# Residue replacements in an antibody Fv modelled against a bacterial acyl-CoA thioesterase

The target is a bacterial acyl-CoA thioesterase: MNSDENKRIIETSFHVRYAETDAMAVVHHANYLIYFEEGRSQYMRDIGSDYAHIEASGFQLPVTETGIRYVGSLRYGQLATVRTWLEENRSRRVTFAYEVMNNESDKVLVSGFTRHVWTDTKGRVTRMPEEWKKLFESNFPA

The starting antibody Fv, numbered sequentially along each chain, is: VH: QITLKESGPTLVKPTQTLTLTCTFSGFNFLFTDPAISWIRQPPGKALEWLASIKPSDRKIYNPSLKSRLTVTKDTSKNQVVLTMTNMDPVDTATYYCARTGKYWFDYWGQGTLVTVSS VL: DIQMTQSPSSLSTSVGDRVTITCRASQDINNDLAWYQQKPGKAPKLLIYDANTLQSGVASRFSGSGSGTDFTFTISSLQPEDVATYFCQQYAINRRTFGQGTKLEIK

Backbone model:
């Protein structure tokens, strides 16, 4: 019952753009990956970091796996909300989870996850750097 | 323990604007999923959901009343404020604030009766 | 909008009896339904969510069942403290709507 109360959930909102929609007048399924990226970028900023800082420190956090479930659609001009939280935090890997909805609704339209590994600038898998270990631990409830 | 309490006027005249404050404690509103919601109950009638506000400041309104409702928050005071314009005698009701867990209302304030009459 | 119709509107039974209250939605709401208890002069109390999941701290004599449009709330053995109005609420769409309630009394 109360597990969601212990998660740090970041909500990111933006209007759906015409270029993101397909011939069926709904957001093309591939564009939800971009929406997920918007969500996790805002998550990182809100906890006190960002992707540019990761790269400036000599690390990368590439996506290695993603999963998406579509149960509804967004359309051009709607205000979308992406809910983002840290699902798993391991020594070399992190998982973000996402829920996408119309801003005026709590009903999930699209859900999913992205799994990431820490790498150095040459793509070799590394341990999570200590700086981000502390940040994620402060924002990943037990 | 989780508590919520409604405060504001108990009598308003037709056409006036109602302002109610919900003061709450016992849970983290800044980073959690729970919303604060306003629900009313006219005497002897069914409950009616009015509006909800998330920690992110995202607001969700009952579409039939949206033009009359504004909900805002003051996180530093643990308060949420409901404003409802153009009050009419049919708006006489007990007004509740409640914590919205996922989609349901899991903790409620005691309610405040607001009477709308000349 | 989704209308919620409860029956019966009132019910009078004896301590120890099984109580059954029904709620019908005007359209399919899957399992997006909650049940509340409201004692006279008090705020509502959540008993059940997702049609059949008991809220923490709620007595096990309360239960819910159903999906789609037809839902049932049951008290397996009525206790004196269960005198209240019971009502359902759907959350399948943004506009949450409530049943008008069933007033439960002891004979």
């Amino acid at each position: 019952m109360n597990s969601d109360e212990n998660k740090r959930i970041i909500e990111t909102s933006f209007h759906v753009r015409y270029a993101e929609t397909d011939a069926m007048a709904v957001v093309h399924h591939a564009n939800y990956l971009i929406y997920f990226e918007e969500g996790r970028s805002q998550y990182m900023r809100d906890i006190g970091s960002d992707y540019a800082h990761i790269e400036a420190s000599g690390f990368q956090l590439p996506v290695t796996e993603t999963g998406i479930r579509y149960v509804g659609s967004l359309r051009y001009g709607q205000l979308a909300t992406v809910r983002t939280w840290l699902e798993e935090n391991r020594s070399r890997r992190v998982t973000f989870a996402y829920e996408v909805m119309n801003n005026e609704s709590d009903k999930v339209l699209v859900s999913g996850f992205t799994r990431h590994v820490w790498t150095d600038t040459k793509g070799r898998v590394t341990r999570m750097p200590e700086e981000w270990k502390k940040l994620f631990e402060s924002n990943f409830p037990a | 323990q989780i508590t919520l309490k409604e405060s504001g006027p108990t009598l308003v005249k037709p056409t006036q604007t109602l302002t109610l404050t919900c003061t709450f404690s016992g849970f983290n509103f800044l980073f959690t999923d729970p919303a604060i919601s306003w629900i009313r109950q006219p005497p002897g009638k069914a409950l009616e959901w009015l509006a909800s506000i998330k920690p992110s400041d995202r607001k969700i309104y009952n579409p039939s009343l949206k033009s009359r409702l504004t909900v805002t928050k003051d996180t530093s005071k643990n308060q949420v404020v409901l404003t409802m314009t153009n009050m009419d005698p049919v708006d006489t009701a007990t007004y509740y604030c409640a914590r919205t867990g996922k989609y349901w209302f899991d903790y409620w304030g005691q309610g405040t009766l607001v009477t709308v009459s000349s | 909008d989704i209308q919620m119709t409860q029956s019966p509107s009132s019910l009078s039974t004896s301590v120890g009896d099984r109580v059954t209250i029904t709620c019908r939605a005007s359209q399919d709401i899957n399992n997006d339904l909650a049940w509340y208890q409201q004692k006279p002069g008090k705020a509502p109390k959540l008993l059940i969510y997702d049609a059949n999941t008991l809220q923490s701290g709620v007595a096990s004599r309360f239960s819910g069942s159903g999906s789609g449009t037809d839902f049932t709330f049951t008290i397996s053995s009525l206790q004196p403290e269960d005198v209240a109005t019971y009502f359902c609420q759907q959350y399948a769409i943004n506009r949450r709507t409530f049943g008008q309630g069933t007033k439960l009394e002891i004979k």

All structures and binding outcomes described here are computed predictions, and none has been measured.

## 1. Heavy-chain R58S and Y103N

Heavy-chain R58S with Y103N underperforms the starting design in silico, so the starting design remains the parent. There, heavy-chain Arg58 forms salt bridges with target Glu11 and Asp106, rests against Thr81 and Asn103, and hydrogen-bonds to the backbone of Asn103 and Ser105. Heavy-chain Tyr103 packs against target Asp106 and bonds to its backbone. The variant has no reliable pose. Its shorter side chains probably cannot maintain this network, although their effects are not separated.

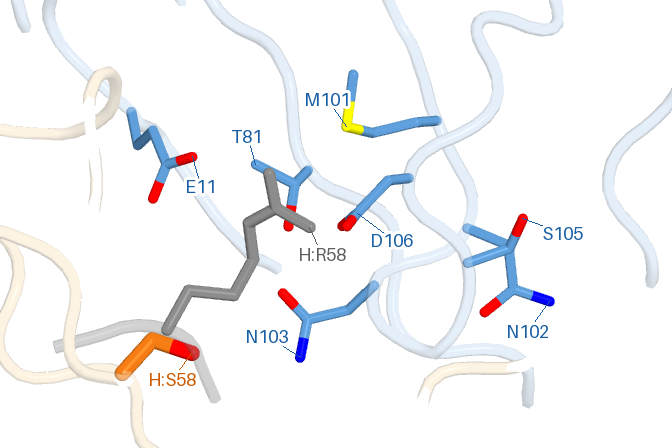
Heavy-chain R58S near target Glu11, Thr81, Asn103 and Asp106, with the old side chain gray, the new one orange and target residues blue. Each close-up shows one of several predicted models, with close polar atoms joined by dashes; some don't hold up in repeat predictions, and the text doesn't count them.

## 2. Heavy-chain F31Y and light-chain N94G

Combining heavy-chain F31Y with light-chain N94G is predicted to be helpful, and this variant becomes the parent. Heavy-chain Tyr31 keeps the packing against target Arg8 and adds a backbone-to-backbone hydrogen bond with Ile9. Light-chain Asn94 packs against target Ser105 and bonds to the backbone of Glu104 and Asp106, whereas glycine only grazes that loop. A smaller residue may let the loops settle together, but either replacement could account for the gain.

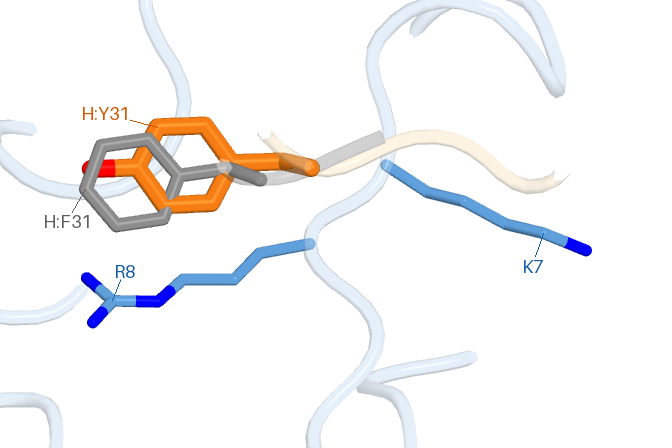
Heavy-chain F31Y beside target Lys7 and Arg8.

## 3. Heavy-chain D33N

Heavy-chain D33N is predicted to be severely damaging and is dropped. In the parent, heavy-chain Asp33 forms a salt bridge with target Arg83 while lying near the like-charged Glu11. The variant cannot be placed on the target with confidence. Asparagine preserves the size but removes the charge, which suggests that attraction to target Arg83 outweighs any repulsion from Glu11.

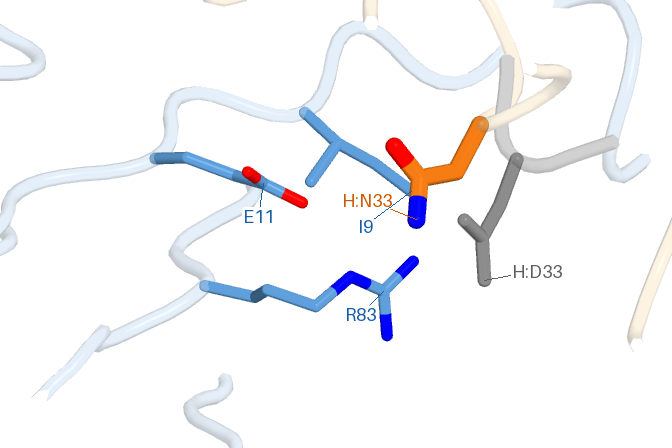
Heavy-chain D33N with target Ile9, Glu11 and Arg83.

## 4. Heavy-chain I60P and light-chain Y91F

The pairing of heavy-chain I60P and light-chain Y91F is computed to be highly unfavorable, and the parent stands. Heavy-chain Ile60, in CDR-H2, lies against target Glu104, Ser105 and Asp106, while light-chain Tyr91 only brushes target Lys107. No dependable pose emerges for the variant. Proline may distort the binder's backbone beside this target loop, although the lost tyrosine hydroxyl could also matter.

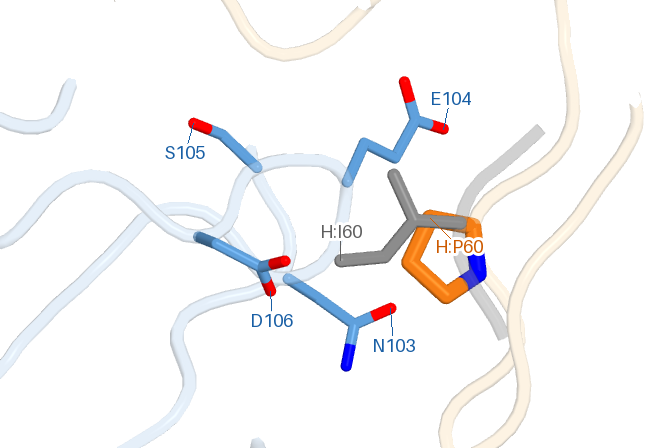
Heavy-chain I60P beside target Asn103 through Asp106.

## 5. Light-chain A92E and I93D

With light-chain A92E and I93D, the variant far outperforms the parent in silico, and both replacements are carried forward. The original CDR-L3 residues scarcely reach target Lys107. Light-chain Glu92 now makes a salt bridge and a backbone hydrogen bond with that lysine, which loses its bridge to light-chain Asp32. Light-chain Asp93 makes only glancing contact with target Ser105 and Lys107, and heavy-chain Ile60 gains packing against target Asp106. Acidic residues plausibly suit the surroundings of the lysine, but neither replacement is tested alone.

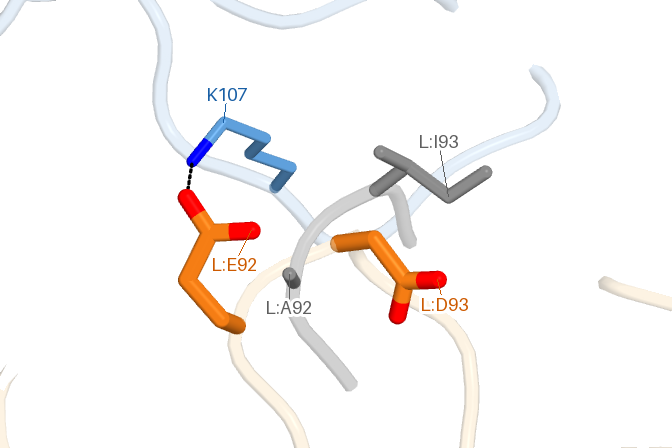
Light-chain A92E and I93D near target Lys107.

## 6. Heavy-chain Y31F and light-chain G94H

Heavy-chain Y31F together with light-chain G94H is predicted to be very harmful, so neither is kept. Either aromatic ring at heavy-chain position 31 packs against target Arg8. Light-chain His94 rests on target Ser105, which glycine only grazes, and light-chain Glu92 loses its backbone hydrogen bond to target Lys107. Added bulk may displace CDR-L3, consistent with variant 2, but the same two positions again change together.

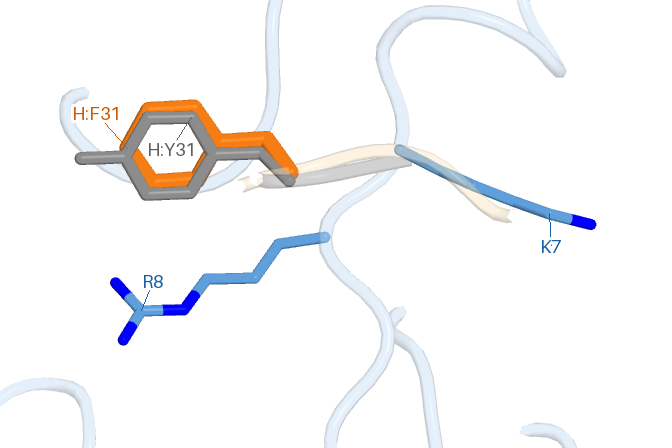
Heavy-chain Y31F beside target Lys7 and Arg8.

## 7. Heavy-chain Y103R and light-chain R96S

The variant carrying heavy-chain Y103R and light-chain R96S is computed to be unfavorable and is set aside. Heavy-chain Arg103 packs against target Asp106 as the tyrosine does, but light-chain Ser96 has no stable contact to replace the salt bridge from Arg96 to that aspartate. Nearby, light-chain Glu92 trades its backbone hydrogen bond to target Lys107 for packing, and light-chain Asp93 gains backbone hydrogen bonds with target Ser105 and Asp106. These additions apparently do not offset the losses.

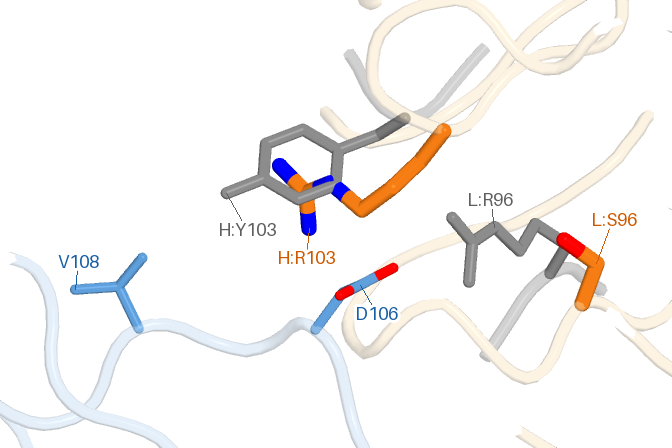
Heavy-chain Y103R and light-chain R96S with target Asp106 and Val108.

## 8. Light-chain R96N

On its own, light-chain R96N underperforms in silico, leaving the parent unchanged. Asparagine makes no persistent target contact, so the salt bridge to target Asp106 disappears, and heavy-chain Tyr103 also stops packing against that residue. Together with variant 7, this suggests that light-chain position 96 needs the reach and positive charge of arginine.

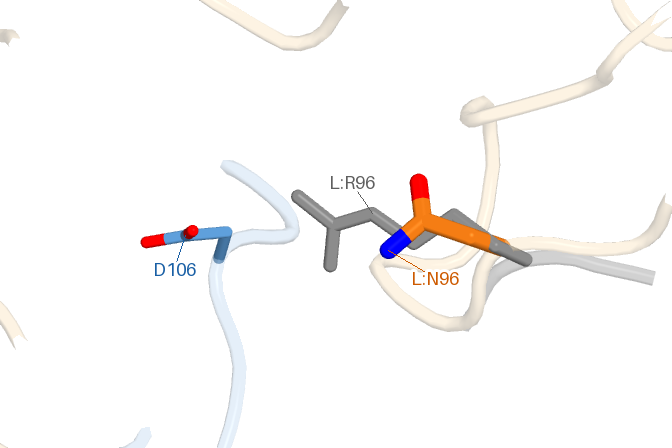
Light-chain R96N near target Asp106.

## 9. Heavy-chain D33E

Heavy-chain D33E is predicted to be advantageous and enters the parent. Like aspartate, glutamate packs against target Ile9 and forms a salt bridge with Arg83. Elsewhere, heavy-chain Arg58 gains packing against target Met101, and heavy-chain Lys54 no longer sits close to the positive target Arg83. The extra methylene may preserve the charge pair while allowing neighboring residues a better fit.

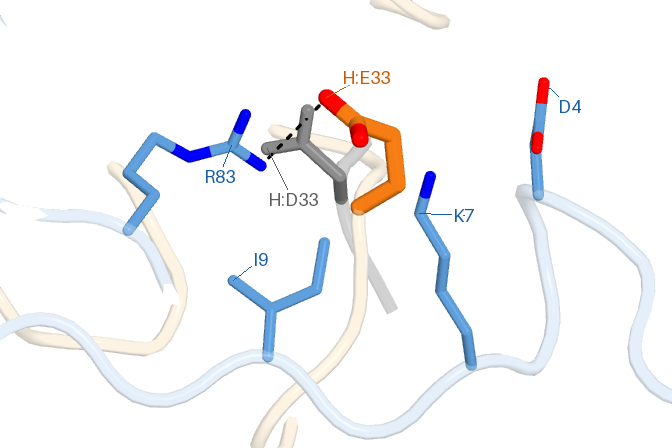
Heavy-chain D33E among target Asp4, Lys7, Ile9 and Arg83.

## 10. Heavy-chain S56H and K59S

Introducing heavy-chain S56H and K59S is predicted to be strongly damaging, and the parent is retained. Heavy-chain Ser56 hydrogen-bonds to target Glu11. Histidine still packs against Glu11, but it also leans on target Ile9 and bonds to that residue's backbone instead. Heavy-chain position 59 loses only a marginal contact with target Asn103.

Although heavy-chain Lys54 gains packing against target Asp106, heavy-chain Arg58 loses its salt bridge to that residue and its packing against target Met101. The bridge from heavy-chain Arg99 to target Glu5 also breaks. The larger ring may shift the interface, but a contribution from K59S cannot be excluded.

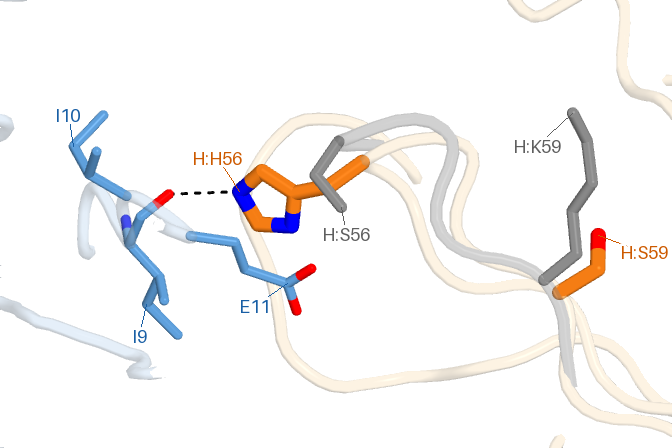
Heavy-chain S56H and K59S with target Ile9, Ile10 and Glu11.

## 11. Heavy-chain S56D

Heavy-chain S56D is computed to be very unfavorable and is not adopted. The serine hydroxyl that bonds to target Glu11 gives way to a carboxylate, and the modelled placement becomes unreliable. Repulsion between the two acids is a likely cause. Both variants at this position are consistent with a preference for a small, neutral hydrogen-bond donor.

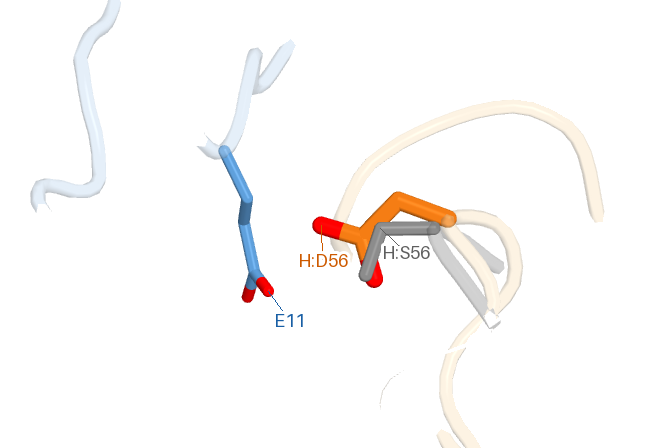
Heavy-chain S56D near target Glu11, with the variant laid onto the parent's pose.

## 12. Heavy-chain E33K

The heavy-chain E33K variant underperforms by a wide margin in silico, so glutamate stays. Lysine still packs against target Ile9 but forms its salt bridge with Asp4 instead of Arg83. Heavy-chain Lys54 again lies near the like-charged target Arg83, and heavy-chain Tyr31, Arg58 and Arg99 lose their contacts with target Ile10, Met101 and Glu5, respectively. Read alongside D33N and D33E, this suggests that the position needs an acid facing target Arg83, and that a different salt bridge is no substitute.

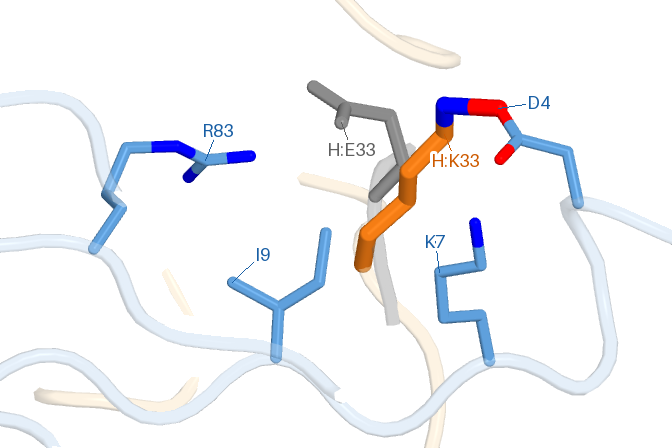
Heavy-chain E33K among target Asp4, Lys7, Ile9 and Arg83.

## 13. Heavy-chain P34R and I60F

Heavy-chain P34R plus I60F is predicted to be highly harmful, and both are discarded. In the parent, heavy-chain Pro34 hardly contacts target Glu5, while heavy-chain Ile60 fits against target Glu104 through Asp106. The variant yields no trustworthy pose, so its contacts cannot explain the result. Phenylalanine may crowd the target loop, or removing proline may reshape CDR-H1.

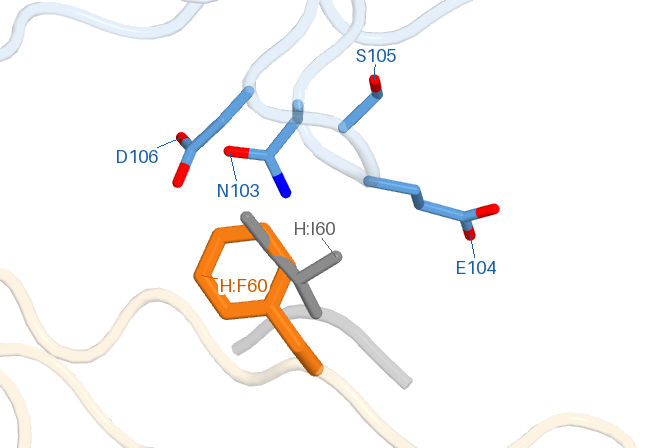
Heavy-chain I60F beside target Asn103 through Asp106.

## 14. Heavy-chain K59H and light-chain D93L

Heavy-chain K59H with light-chain D93L is computed to be strongly unfavorable, and the parent is kept. Heavy-chain Lys59 only skims target Asn103, and light-chain Asp93 is similarly peripheral to target Ser105 and Lys107. These slight contacts do not explain why the variant lacks a reliable pose. Altered loop shape and the loss of negative charge near target Lys107 are both possible causes.

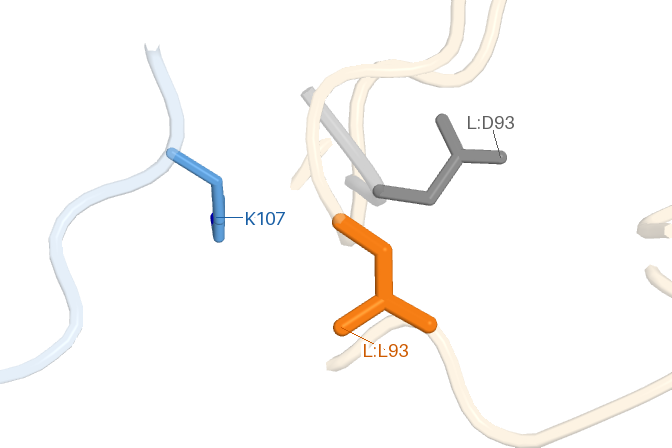
Light-chain D93L near target Lys107.

## The resulting design

Variant 9 is the best design overall and far outperforms the starting Fv in silico, with a confidently predicted interface. It carries heavy-chain F31Y and D33E and light-chain A92E, I93D and N94G.

Its sequence is: VH: QITLKESGPTLVKPTQTLTLTCTFSGFNFLYTEPAISWIRQPPGKALEWLASIKPSDRKIYNPSLKSRLTVTKDTSKNQVVLTMTNMDPVDTATYYCARTGKYWFDYWGQGTLVTVSS VL: DIQMTQSPSSLSTSVGDRVTITCRASQDINNDLAWYQQKPGKAPKLLIYDANTLQSGVASRFSGSGSGTDFTFTISSLQPEDVATYFCQQYEDGRRTFGQGTKLEIK

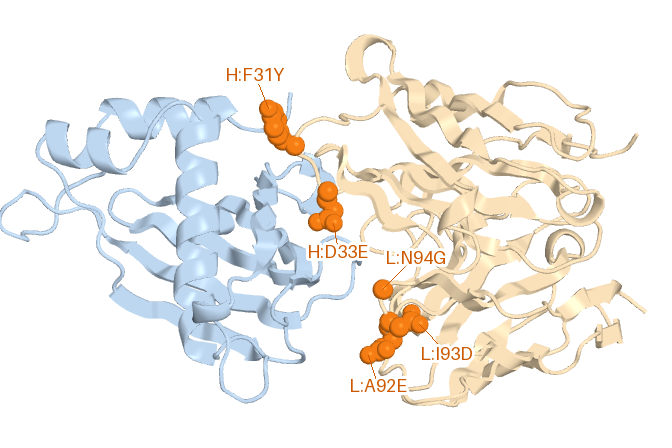
The whole final complex, with the target pale blue, the binder pale orange and side chains that differ from the start shown as orange spheres.

## What the predictions favor

The predictions favor a binder that matches the target's charges site by site. Basic residues meet its acids: heavy-chain Lys54 and Arg58 and light-chain Arg96 converge on target Asp106, with Arg58 also reaching target Glu11. Heavy-chain Lys66 and Arg99 pair with target Glu104 and Glu5, respectively. Among these binder residues, only light-chain Arg96 is tested in isolation.

Acidic residues meet the target's bases. The clearest preference is at heavy-chain position 33, facing target Arg83, where glutamate is favored over aspartate. Light-chain Glu92 and Asp93 are favored as a pair near target Lys107.

Around these charges, the models favor a small hydroxyl side chain at heavy-chain position 56, and heavy-chain Tyr31 in combination with light-chain Gly94. Heavy-chain Ile60 and Tyr103 supply packing against the target loop around Asp106.

Single replacements argue against a neutral amide or positive charge at heavy-chain position 33, an acid at heavy-chain position 56, and a short neutral residue at light-chain position 96. With less certainty, paired replacements argue against shortening heavy-chain Arg58, replacing heavy-chain Lys59, placing proline or phenylalanine at heavy-chain position 60, and adding bulk at heavy-chain position 56 or light-chain position 94.